Designing a minibinder against archaeal large ribosomal subunit protein uL13

Target sequence: MSKMIIDANGAVFGRLCSFVAKKILEGSEVAIINSEKAIITGNKKDIIGKYDAVVRKGGHSQKGPRYNRDPSRMLKRGIRGMLPDHRKGIGKEALSKVKCYNEIPEEFKDSKVLKINAVKKVKSMSLKELSEKI

Starting binder sequence: SLAEELRRLVARLEALAARIRDMVRSGDFELDDLKDLIDRFYNTMENVRELPIDEKAKYADRLFRLLLEIDIYKSYYESLRQ

Modelled complex:
């Protein structure tokens, strides 16, 4: 089966995750490029404000909370959430069929990509911005 | 009915997240109480995962933000337990 390459630039996170989850459950192998440019709609201050309590409490000098700040891993985590229970082999197997990349890996620079609709008229925050502030 | 079930599960996830957030902000809590809330959150999330993708897609952004927040709280709990 040929590999599907999806450009996440400007793609709404929820639509992207659900689309990819359906494709990998169908057996497609999916690569996602520009993962850091996927967007979450909403007011930036509201989105970030929910994390302040945890980030500040994790100020223990030796052992603060450890959390993933890599946009590509954030995206894969979101896709995992759209899949069935990991105890069922279909969900576990499907997740192995997706790879998320930040920016554009050299191997994909000249590849034909599928683009998910961008929404530029609404307040939004990219995964890159979110990763930098949490 | 599936849409209604999902709406109730999302509301429960938000309520659990708020309780965890308030507990951590207060700084006055037992580790077992924090663990219990976090476990309840993930159990509720497992029920969400078993619903059809088309229903879950409507809440995907919200579900991701909740999951990311609670993953961070779980890491915080683990740091305190050690």
């Amino acid at each position: 089966m040929s590999k599907m390459i999806i450009d996440a630039n400007g793609a709404v996170f929820g639509r992207l995750c659900s689309f990819v989850a359906k494709k990998i459950l169908e057996g497609s192998e999916v690569a996602i490029i520009n993962s850091e440019k996927a967007i979450i709609t909403g007011n930036k201050k509201d989105i970030i404000g929910k994390y302040d309590a945890v980030v500040r409490k994790g100020g223990h000098s030796q052992k603060g909370p450890r959390y993933n700040r890599d946009p590509s891993r954030m995206l894969k985590r979101g896709i995992r959430g759209m899949l069935p229970d990991h105890r069922k082999g279909i969900g576990k197997e499907a997740l192995s069929k997706v790879k998320c990349y930040n920016e554009i890996p050299e191997e994909f620079k000249d590849s034909k990509v599928l683009k998910i609709n961008a929404v530029k008229k609404v307040k939004s925050m990219s995964l890159k911005e979110l990763s930098e502030k949490i | 009915s599936l849409a209604e079930e999902l709406r109730r599960l999302v509301a429960r996830l938000e309520a659990l997240a708020a309780r965890i957030r308030d507990m951590v902000r207060s700084g006055d809590f037992e580790l077992d109480d924090l663990k219990d809330l976090i476990d309840r959150f993930y159990n509720t999330m497992e029920n969400v995962r078993e619903l059809p993708i088309d229903e879950k897609a409507k809440y995907a952004d919200r579900l991701f933000r909740l999951l990311l927040e609670i993953d961070i709280y779980k890491s915080y709990y683990e740091s305190l337990r050690q």

All structures and effects on binding described here are computed predictions, untested by experiment.

The first step makes Met45→Phe/Leu67→Glu, and the result is expected to be a stronger binder. Met45, in the binder's second helix, has no lasting contact with the target, whereas Phe45 lies against target Gly81. Glycine has no side chain, so it leaves room for a flat ring to approach the backbone. In the third helix, Leu67 rests against target Arg77, while Glu67 forms a salt bridge with target Arg80. An acid plausibly suits this basic patch, although either mutation could account for the gain. Both are kept in the parent sequence, the best design so far and the basis for the next step.

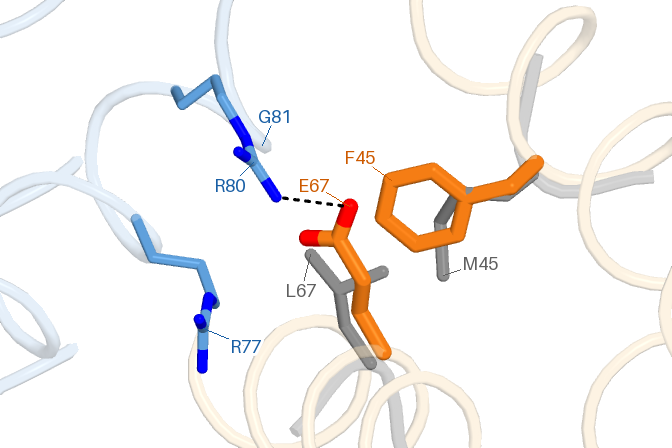
Leu67→Glu and Met45→Phe near target Arg77, Arg80 and Gly81, with old side chains in gray, new ones in orange and target residues in blue. These views use one predicted model apiece and draw its polar contacts as dashes; some don't hold up in repeat predictions, and the text doesn't count them.

With Glu69→Ala, the design is expected to be a weaker binder. Both side chains touch target Tyr51, but alanine offers less surface and no polar group. Binder Arg25 also loses its contacts with target Gly49 and Ala53, so the cost may arise partly elsewhere. Glu69 stays.

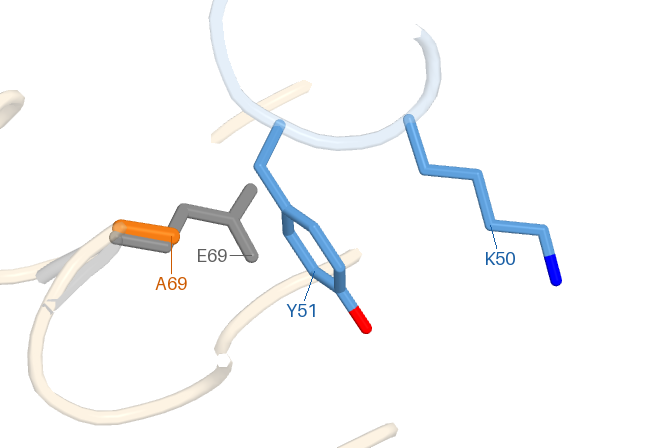
Glu69→Ala beside target Lys50 and Tyr51.

Next comes Arg21→Phe/Arg25→Glu/Leu68→Phe, also expected to give a weaker binder. In the first helix, Phe21 loses the contact Arg21 makes with target Lys50. Glu25 gives up a hydrogen bond to the backbone of target Gly49 and only grazes Ala53 and Lys57. Phe68 still reaches target Ile134 but trades Tyr51 for Tyr67. The loosened first helix is one possible cause, though the effects cannot be separated. None of these mutations is kept.

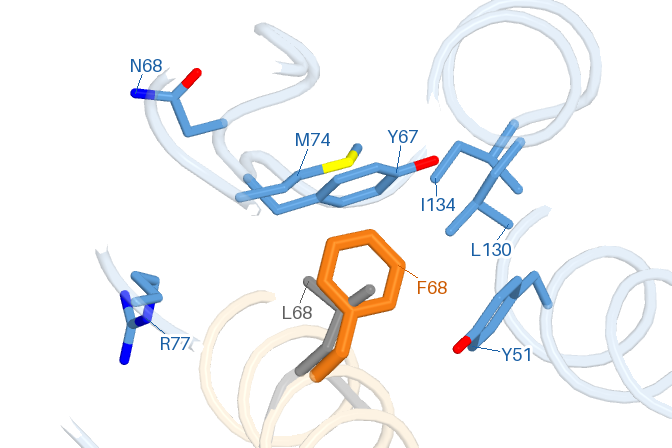
Leu68→Phe among target Tyr51, Tyr67, Met74, Leu130 and Ile134.

Arg65→Leu is expected to make a stronger binder. Arg65, in the third helix, touches target Ile47. Leucine keeps that contact and adds target Ile40, while the backbone hydrogen bond to target Tyr51 survives. A compact hydrocarbon side chain probably suits these isoleucines better than a long, charged one. This mutation is made alone, so it earns the credit, and it joins the parent sequence.

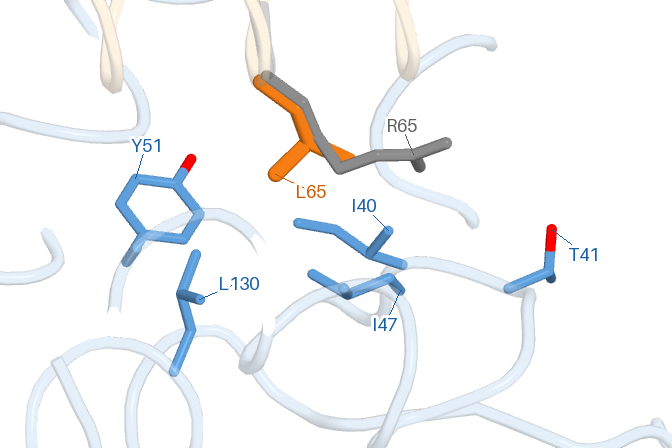
Arg65→Leu near target Ile40, Ile47 and Tyr51.

The pair Glu69→Lys/Ile72→Val yields what is expected to be a weaker binder. Lys69 stays against target Tyr51 and adds a hydrogen bond to the backbone of target Lys50, although it brings like charges together. Ile72 sits among target Tyr51, Val54, Pro65 and Tyr67, whereas valine, one carbon smaller, merely brushes Tyr51. That lost packing is a likely cost, but the charge reversal may matter too. The parent sequence stands.

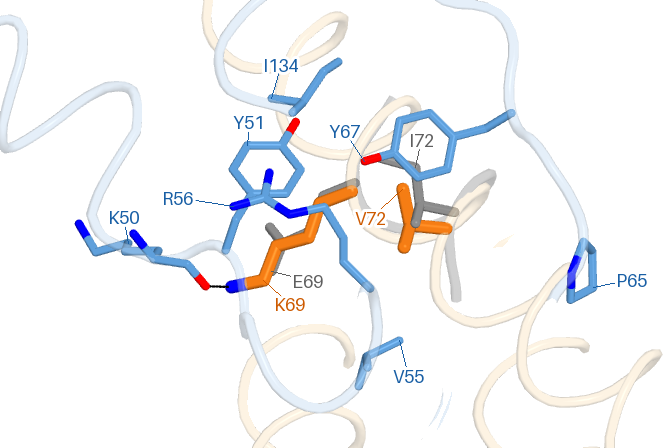
Ile72→Val and Glu69→Lys with target Lys50, Tyr51, Pro65 and Tyr67.

After Arg25→Tyr/Phe45→Tyr/Glu69→Asn, the design is expected to be about as strong a binder as the parent sequence. Tyr25 still touches target Ala53 but cannot make arginine's salt bridge to Asp52, and Tyr45 has only slight contact with target Gly81. Asn69 remains against target Tyr51 and gains a hydrogen bond to the Lys50 backbone. Losses and gains may cancel, and the mutations are set aside.

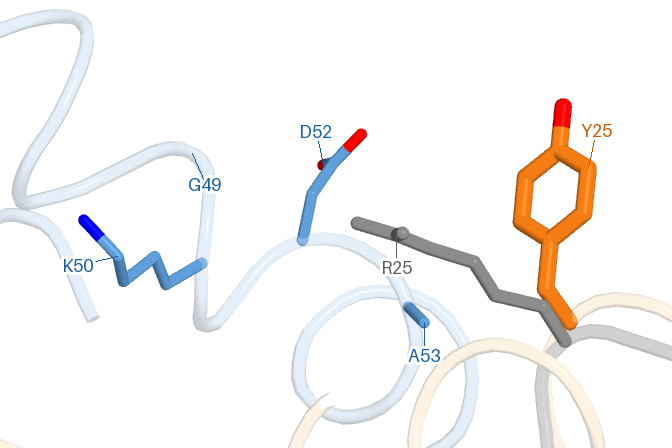
Arg25→Tyr near target Gly49, Lys50, Asp52 and Ala53.

The following step, Ile53→Val/Asp61→Glu/Ser75→Leu, is expected to produce a stronger binder. At the start of the third helix, Val53 retains isoleucine's contacts with target Ser18, Ala21 and Lys22, and exchanges Leu25 for Met82. Asp61 hydrogen-bonds to the backbone of target Gly14; the longer glutamate instead lies against Ile40 and bonds to both the backbone and side chain of Thr41. Leu75 gives up serine's hydrogen bond to the backbone of target Arg66 but nestles against Pro65, Arg66 and Tyr67. Longer reach at 61 and more nonpolar surface at 75 are both plausible explanations. All three mutations are carried forward.

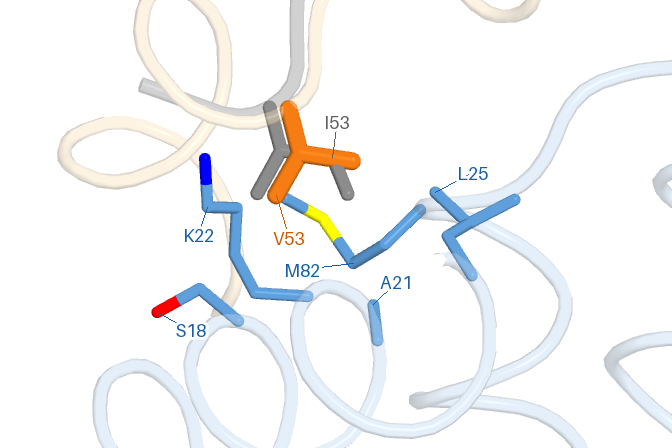
Ile53→Val among target Ser18, Ala21, Lys22, Leu25 and Met82.

Glu69→Gln is expected to leave the binder neither stronger nor weaker. Glutamine preserves the contact with target Tyr51 and also touches Lys50. Since it is about the size of glutamate but neutral, the negative charge at 69 appears dispensable. The parent sequence keeps Glu69.

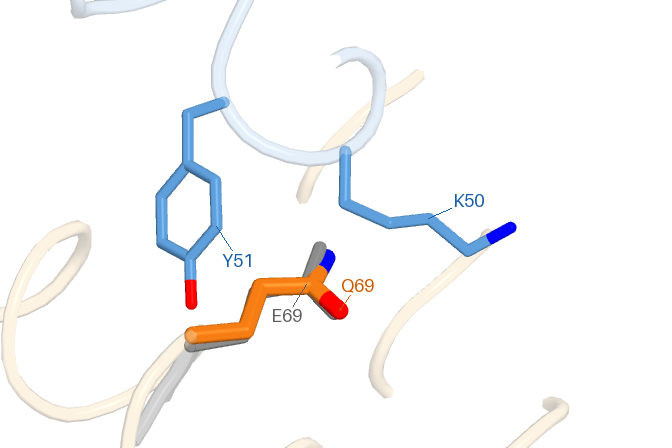
Glu69→Gln beside target Lys50 and Tyr51.

For Leu68→Met/Glu69→Asp, a binder of similar strength is expected. Methionine meets the same target residues as leucine, namely Tyr51, Tyr67, Leu130 and Ile134, which suggests that this hydrophobic pocket accepts a flexible chain of comparable volume. Asp69 keeps touching target Tyr51 and also hydrogen-bonds to it. Neither mutation is adopted.

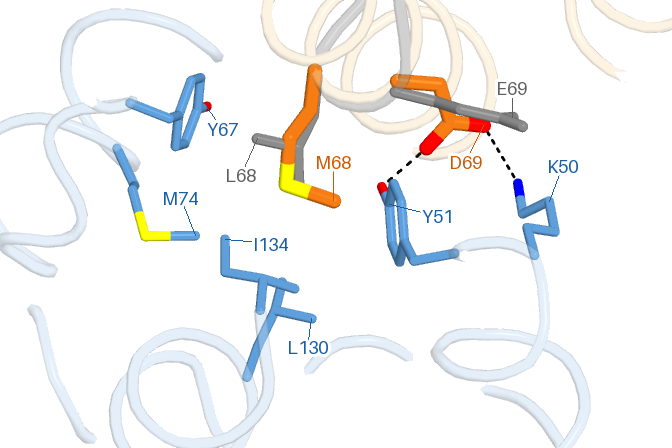
Leu68→Met and Glu69→Asp with target Tyr51, Tyr67, Leu130 and Ile134.

Arg25→His/Arg49→Tyr is expected to give a binder on a par with the parent sequence. His25 stays against target Ala53, with its hydrogen bond going to the backbone of Lys50 instead of Gly49. Arg49, in the second helix, touches target Pro84 and bonds to the backbone of Arg80, at the price of sitting near that residue's positive charge. Tyr49 sheds both the bond and the repulsion and rests against target Asp85. These look like even trades, and both arginines remain.

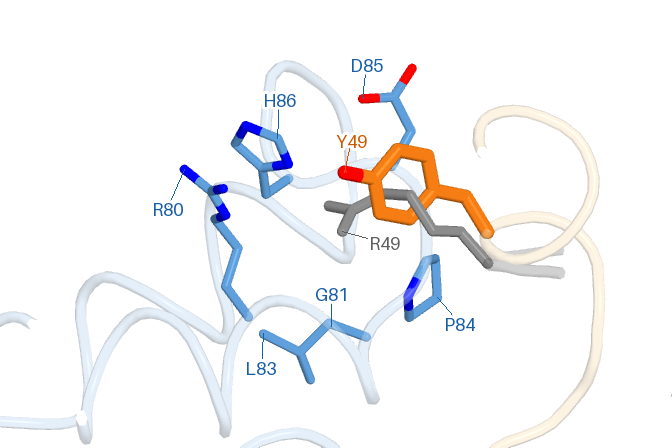
Arg49→Tyr near target Arg80, Pro84 and Asp85.

The single mutation Phe64→Tyr is expected to make an equally strong binder. Phe64 projects from the middle of the third helix into a hydrophobic pocket formed by target Phe13, Ile40, Met74, Gly78 and Leu127. Tyrosine keeps Phe13, Met74 and Gly78 but loses Ile40 and Leu127. The pocket seems to tolerate the added hydroxyl without rewarding it, and Phe64 is retained.

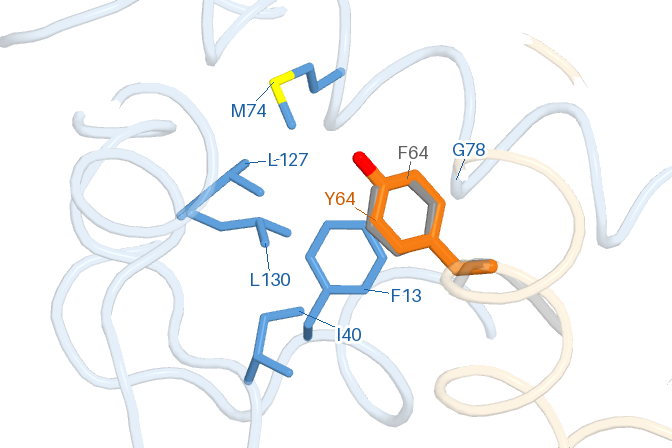
Phe64→Tyr among target Phe13, Ile40, Met74, Gly78 and Leu127.

With Glu69→Phe/Asp71→Glu/Leu75→Ile, the binder is expected to be about as strong as before. Phe69 leans on target Lys50 rather than Tyr51. Glu71 keeps aspartate's contact with target Tyr67 and reaches Arg80 to form a salt bridge, while Ile75 covers the same target residues as leucine, Pro65, Arg66 and Tyr67. Binder Arg49 meanwhile loses its hold on target Arg80 and Pro84, perhaps offsetting the new bridge. The parent sequence is unchanged.

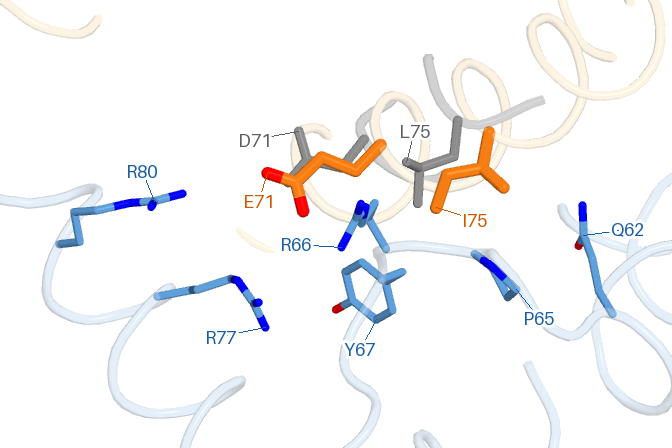
Leu75→Ile and Asp71→Glu with target Pro65, Arg66, Tyr67 and Arg80.

Lys56→Leu/Leu65→Phe is expected to result in a much weaker binder. Leu56 still touches target Met82, but without lysine's amino group it loses the hydrogen bond to that residue's backbone. Phe65 keeps target Ile40 and swaps Ile47 for Tyr51. The whole binder shifts on the target, and its Arg21 and Arg25 lose contacts. The missing bond, a ring too bulky for the site, or both could be responsible. Both mutations are discarded.

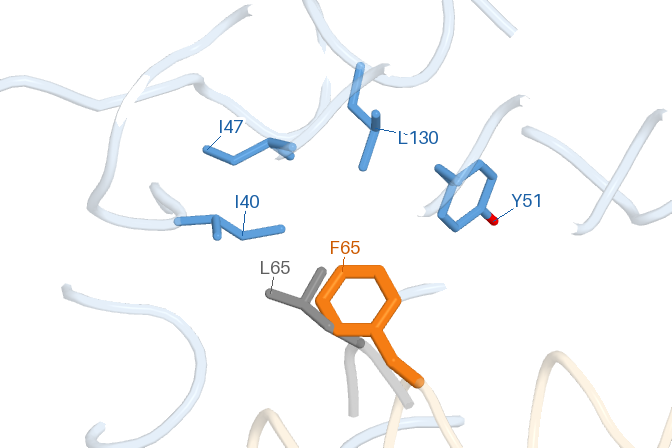
Leu65→Phe near target Ile40, Ile47 and Tyr51.

A much weaker binder is also expected from Arg49→Tyr/Phe64→Trp/Glu67→Ile. Tyr49 lies against target Pro84 and Asp85 and lacks arginine's bond to the Arg80 backbone. Trp64 keeps phenylalanine's contacts, adds target Arg77 and Leu130, and hydrogen-bonds to the Met74 backbone. Ile67 loses the salt bridge to target Arg80 and scarcely reaches Arg77, while binder Val53 comes away from target Ser18 and Ala21. Because Tyr49 is tolerated in an earlier step, suspicion falls on the lost bridge or on crowding by tryptophan, despite its extra contacts. The parent sequence stays.

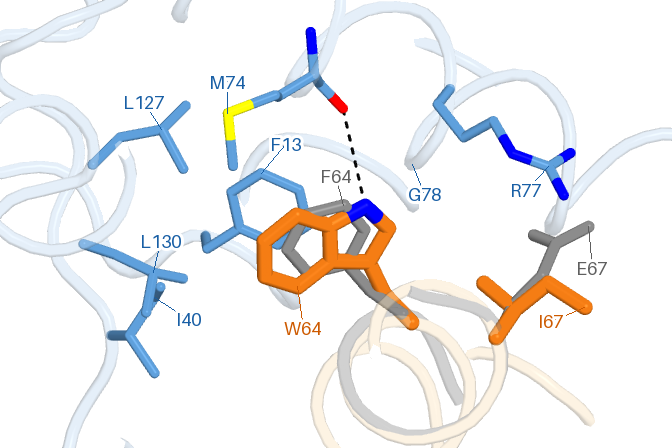
Phe64→Trp and Glu67→Ile with target Phe13, Met74, Arg77 and Gly78.

The combination Val53→Asn/Asp71→Glu/Ser79→His is expected to be a weaker binder. Polar Asn53 makes only glancing contact with target Ser18, Ala21, Lys22 and Met82, where valine fits closely, and neighboring binder Asp54 loses its salt bridge to Lys22. Glu71 leaves target Tyr67 and pairs with Arg77. His79 bonds to the backbone of target Lys63, where serine has no lasting contact. As Glu71 is tolerated in another combination, the loosening around position 53 is the likelier cause. Nothing is carried forward.

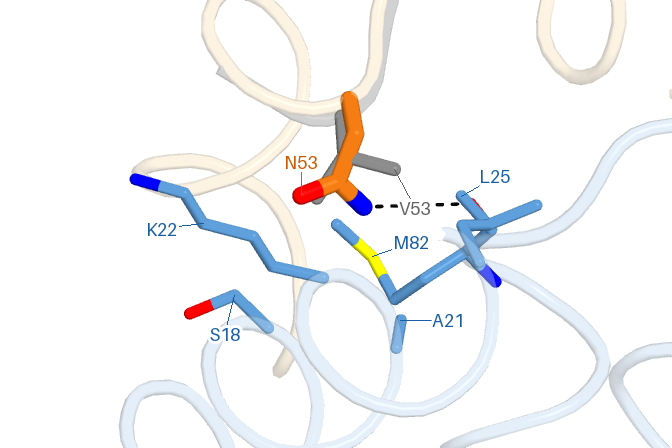
Val53→Asn among target Ser18, Ala21, Lys22 and Met82.

On its own, Arg49→Tyr is expected to give a binder of unchanged strength. Tyrosine again exchanges the contacts with target Arg80 and Pro84 for Asp85, and binder Glu46 gains a salt bridge to target Arg87. Val53 also loses contacts here, so neither that loss nor Tyr49 alone seems to explain the large drop with Trp64 and Ile67. Arg49 stays.

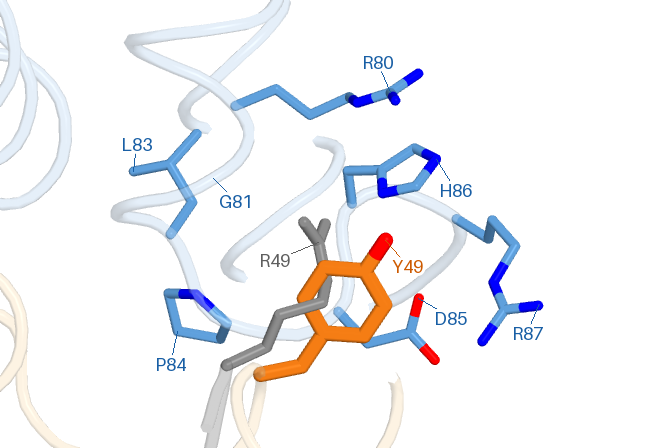
Arg49→Tyr near target Arg80, Pro84, Asp85 and Arg87.

Ala60→Leu/Glu61→Met/Glu67→Asp is expected to give a far weaker binder. No reliable placement on the target emerges, so only the old contacts offer clues. Ala60 sits close against target Gly14 and Met82, where leucine may not fit. Methionine cannot reproduce the hydrogen bonds from Glu61 to target Thr41, and the shorter Asp67 may fall short of target Arg80. The mutations are dropped.

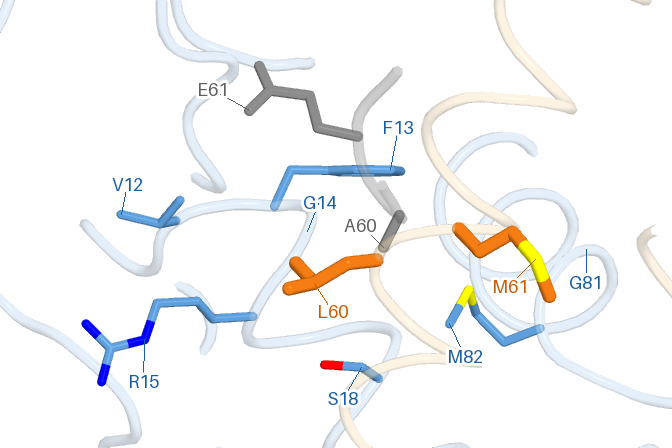
Glu61→Met and Ala60→Leu, overlaid on the pose of the parent sequence, near target Phe13, Gly14 and Met82.

With Leu6→Val/Leu13→Met/Tyr73→Lys, a stronger binder is expected. Positions 6 and 13, in the first helix, have no sustained target contact before or after. Lys73 keeps tyrosine's hydrogen bond to the backbone of target Lys50 but loses the contact with Val54. Elsewhere, binder Phe64 picks up target Leu130, and binder Leu68 picks up target Met74. The contacts at the mutated positions do not explain the gain, though a subtle resettling of the helices might. All three mutations are kept.

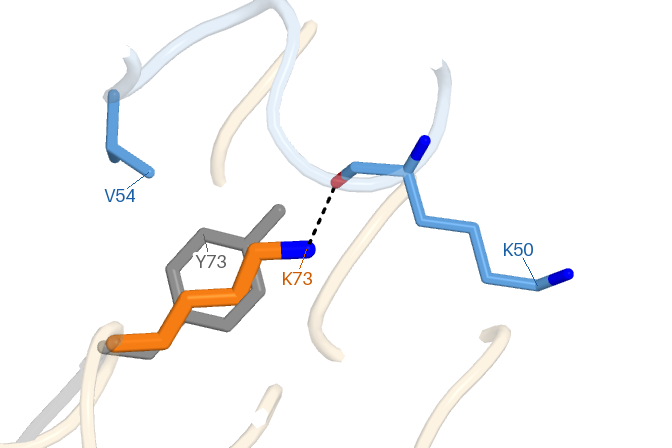
Tyr73→Lys beside target Lys50 and Val54.

This design is the best overall and is expected to be a much stronger binder than the starting one. It carries Leu6→Val/Leu13→Met/Met45→Phe/Ile53→Val/Asp61→Glu/Arg65→Leu/Leu67→Glu/Tyr73→Lys/Ser75→Leu.

Final binder sequence: SLAEEVRRLVARMEALAARIRDMVRSGDFELDDLKDLIDRFYNTFENVRELPVDEKAKYAERLFLLELEIDIKKLYYESLRQ

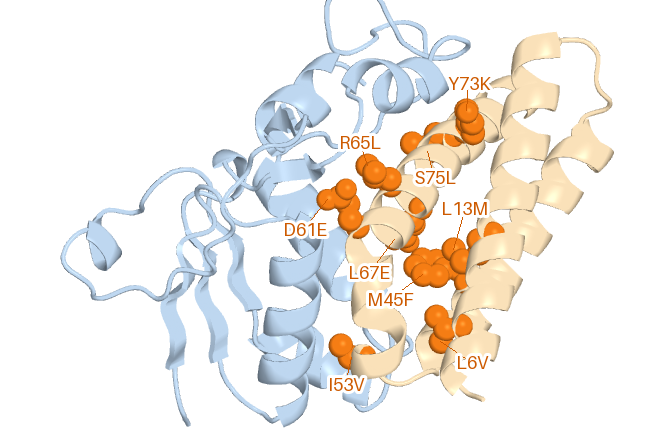
The final complex, with the target in pale blue, the binder in pale orange and the side chains that differ from the start as orange spheres.

Against uL13, the predictions favor a binder whose third helix presents well-fitted hydrophobic side chains. They support phenylalanine or tyrosine at 64 for the pocket around target Phe13 and Met74, leucine at 65 against target Ile40 and Ile47, and leucine or methionine at 68 with isoleucine at 72 near target Tyr51, Tyr67 and Ile134. Toward the ends of the helix, they favor a branched nonpolar residue at 53 by target Ala21 and another at 75 by target Pro65. A small alanine at 60 faces target Gly14, and Phe45 adds a contact from the second helix to target Gly81.

Around this core, the favored polar residues are Lys56 for the backbone of target Met82, Glu61 for target Thr41 and Glu67 for target Arg80. Positions 25, 49 and 69 accept more variety, although alanine at 69 is disfavored. The predictions also caution against extra bulk at 60 and 65, tryptophan at 64, a smaller residue at 72, a polar one at 53, and replacing the polar anchors with hydrophobic residues. Each of these last cautions rests on mutations made in combination, so the individual effects remain uncertain.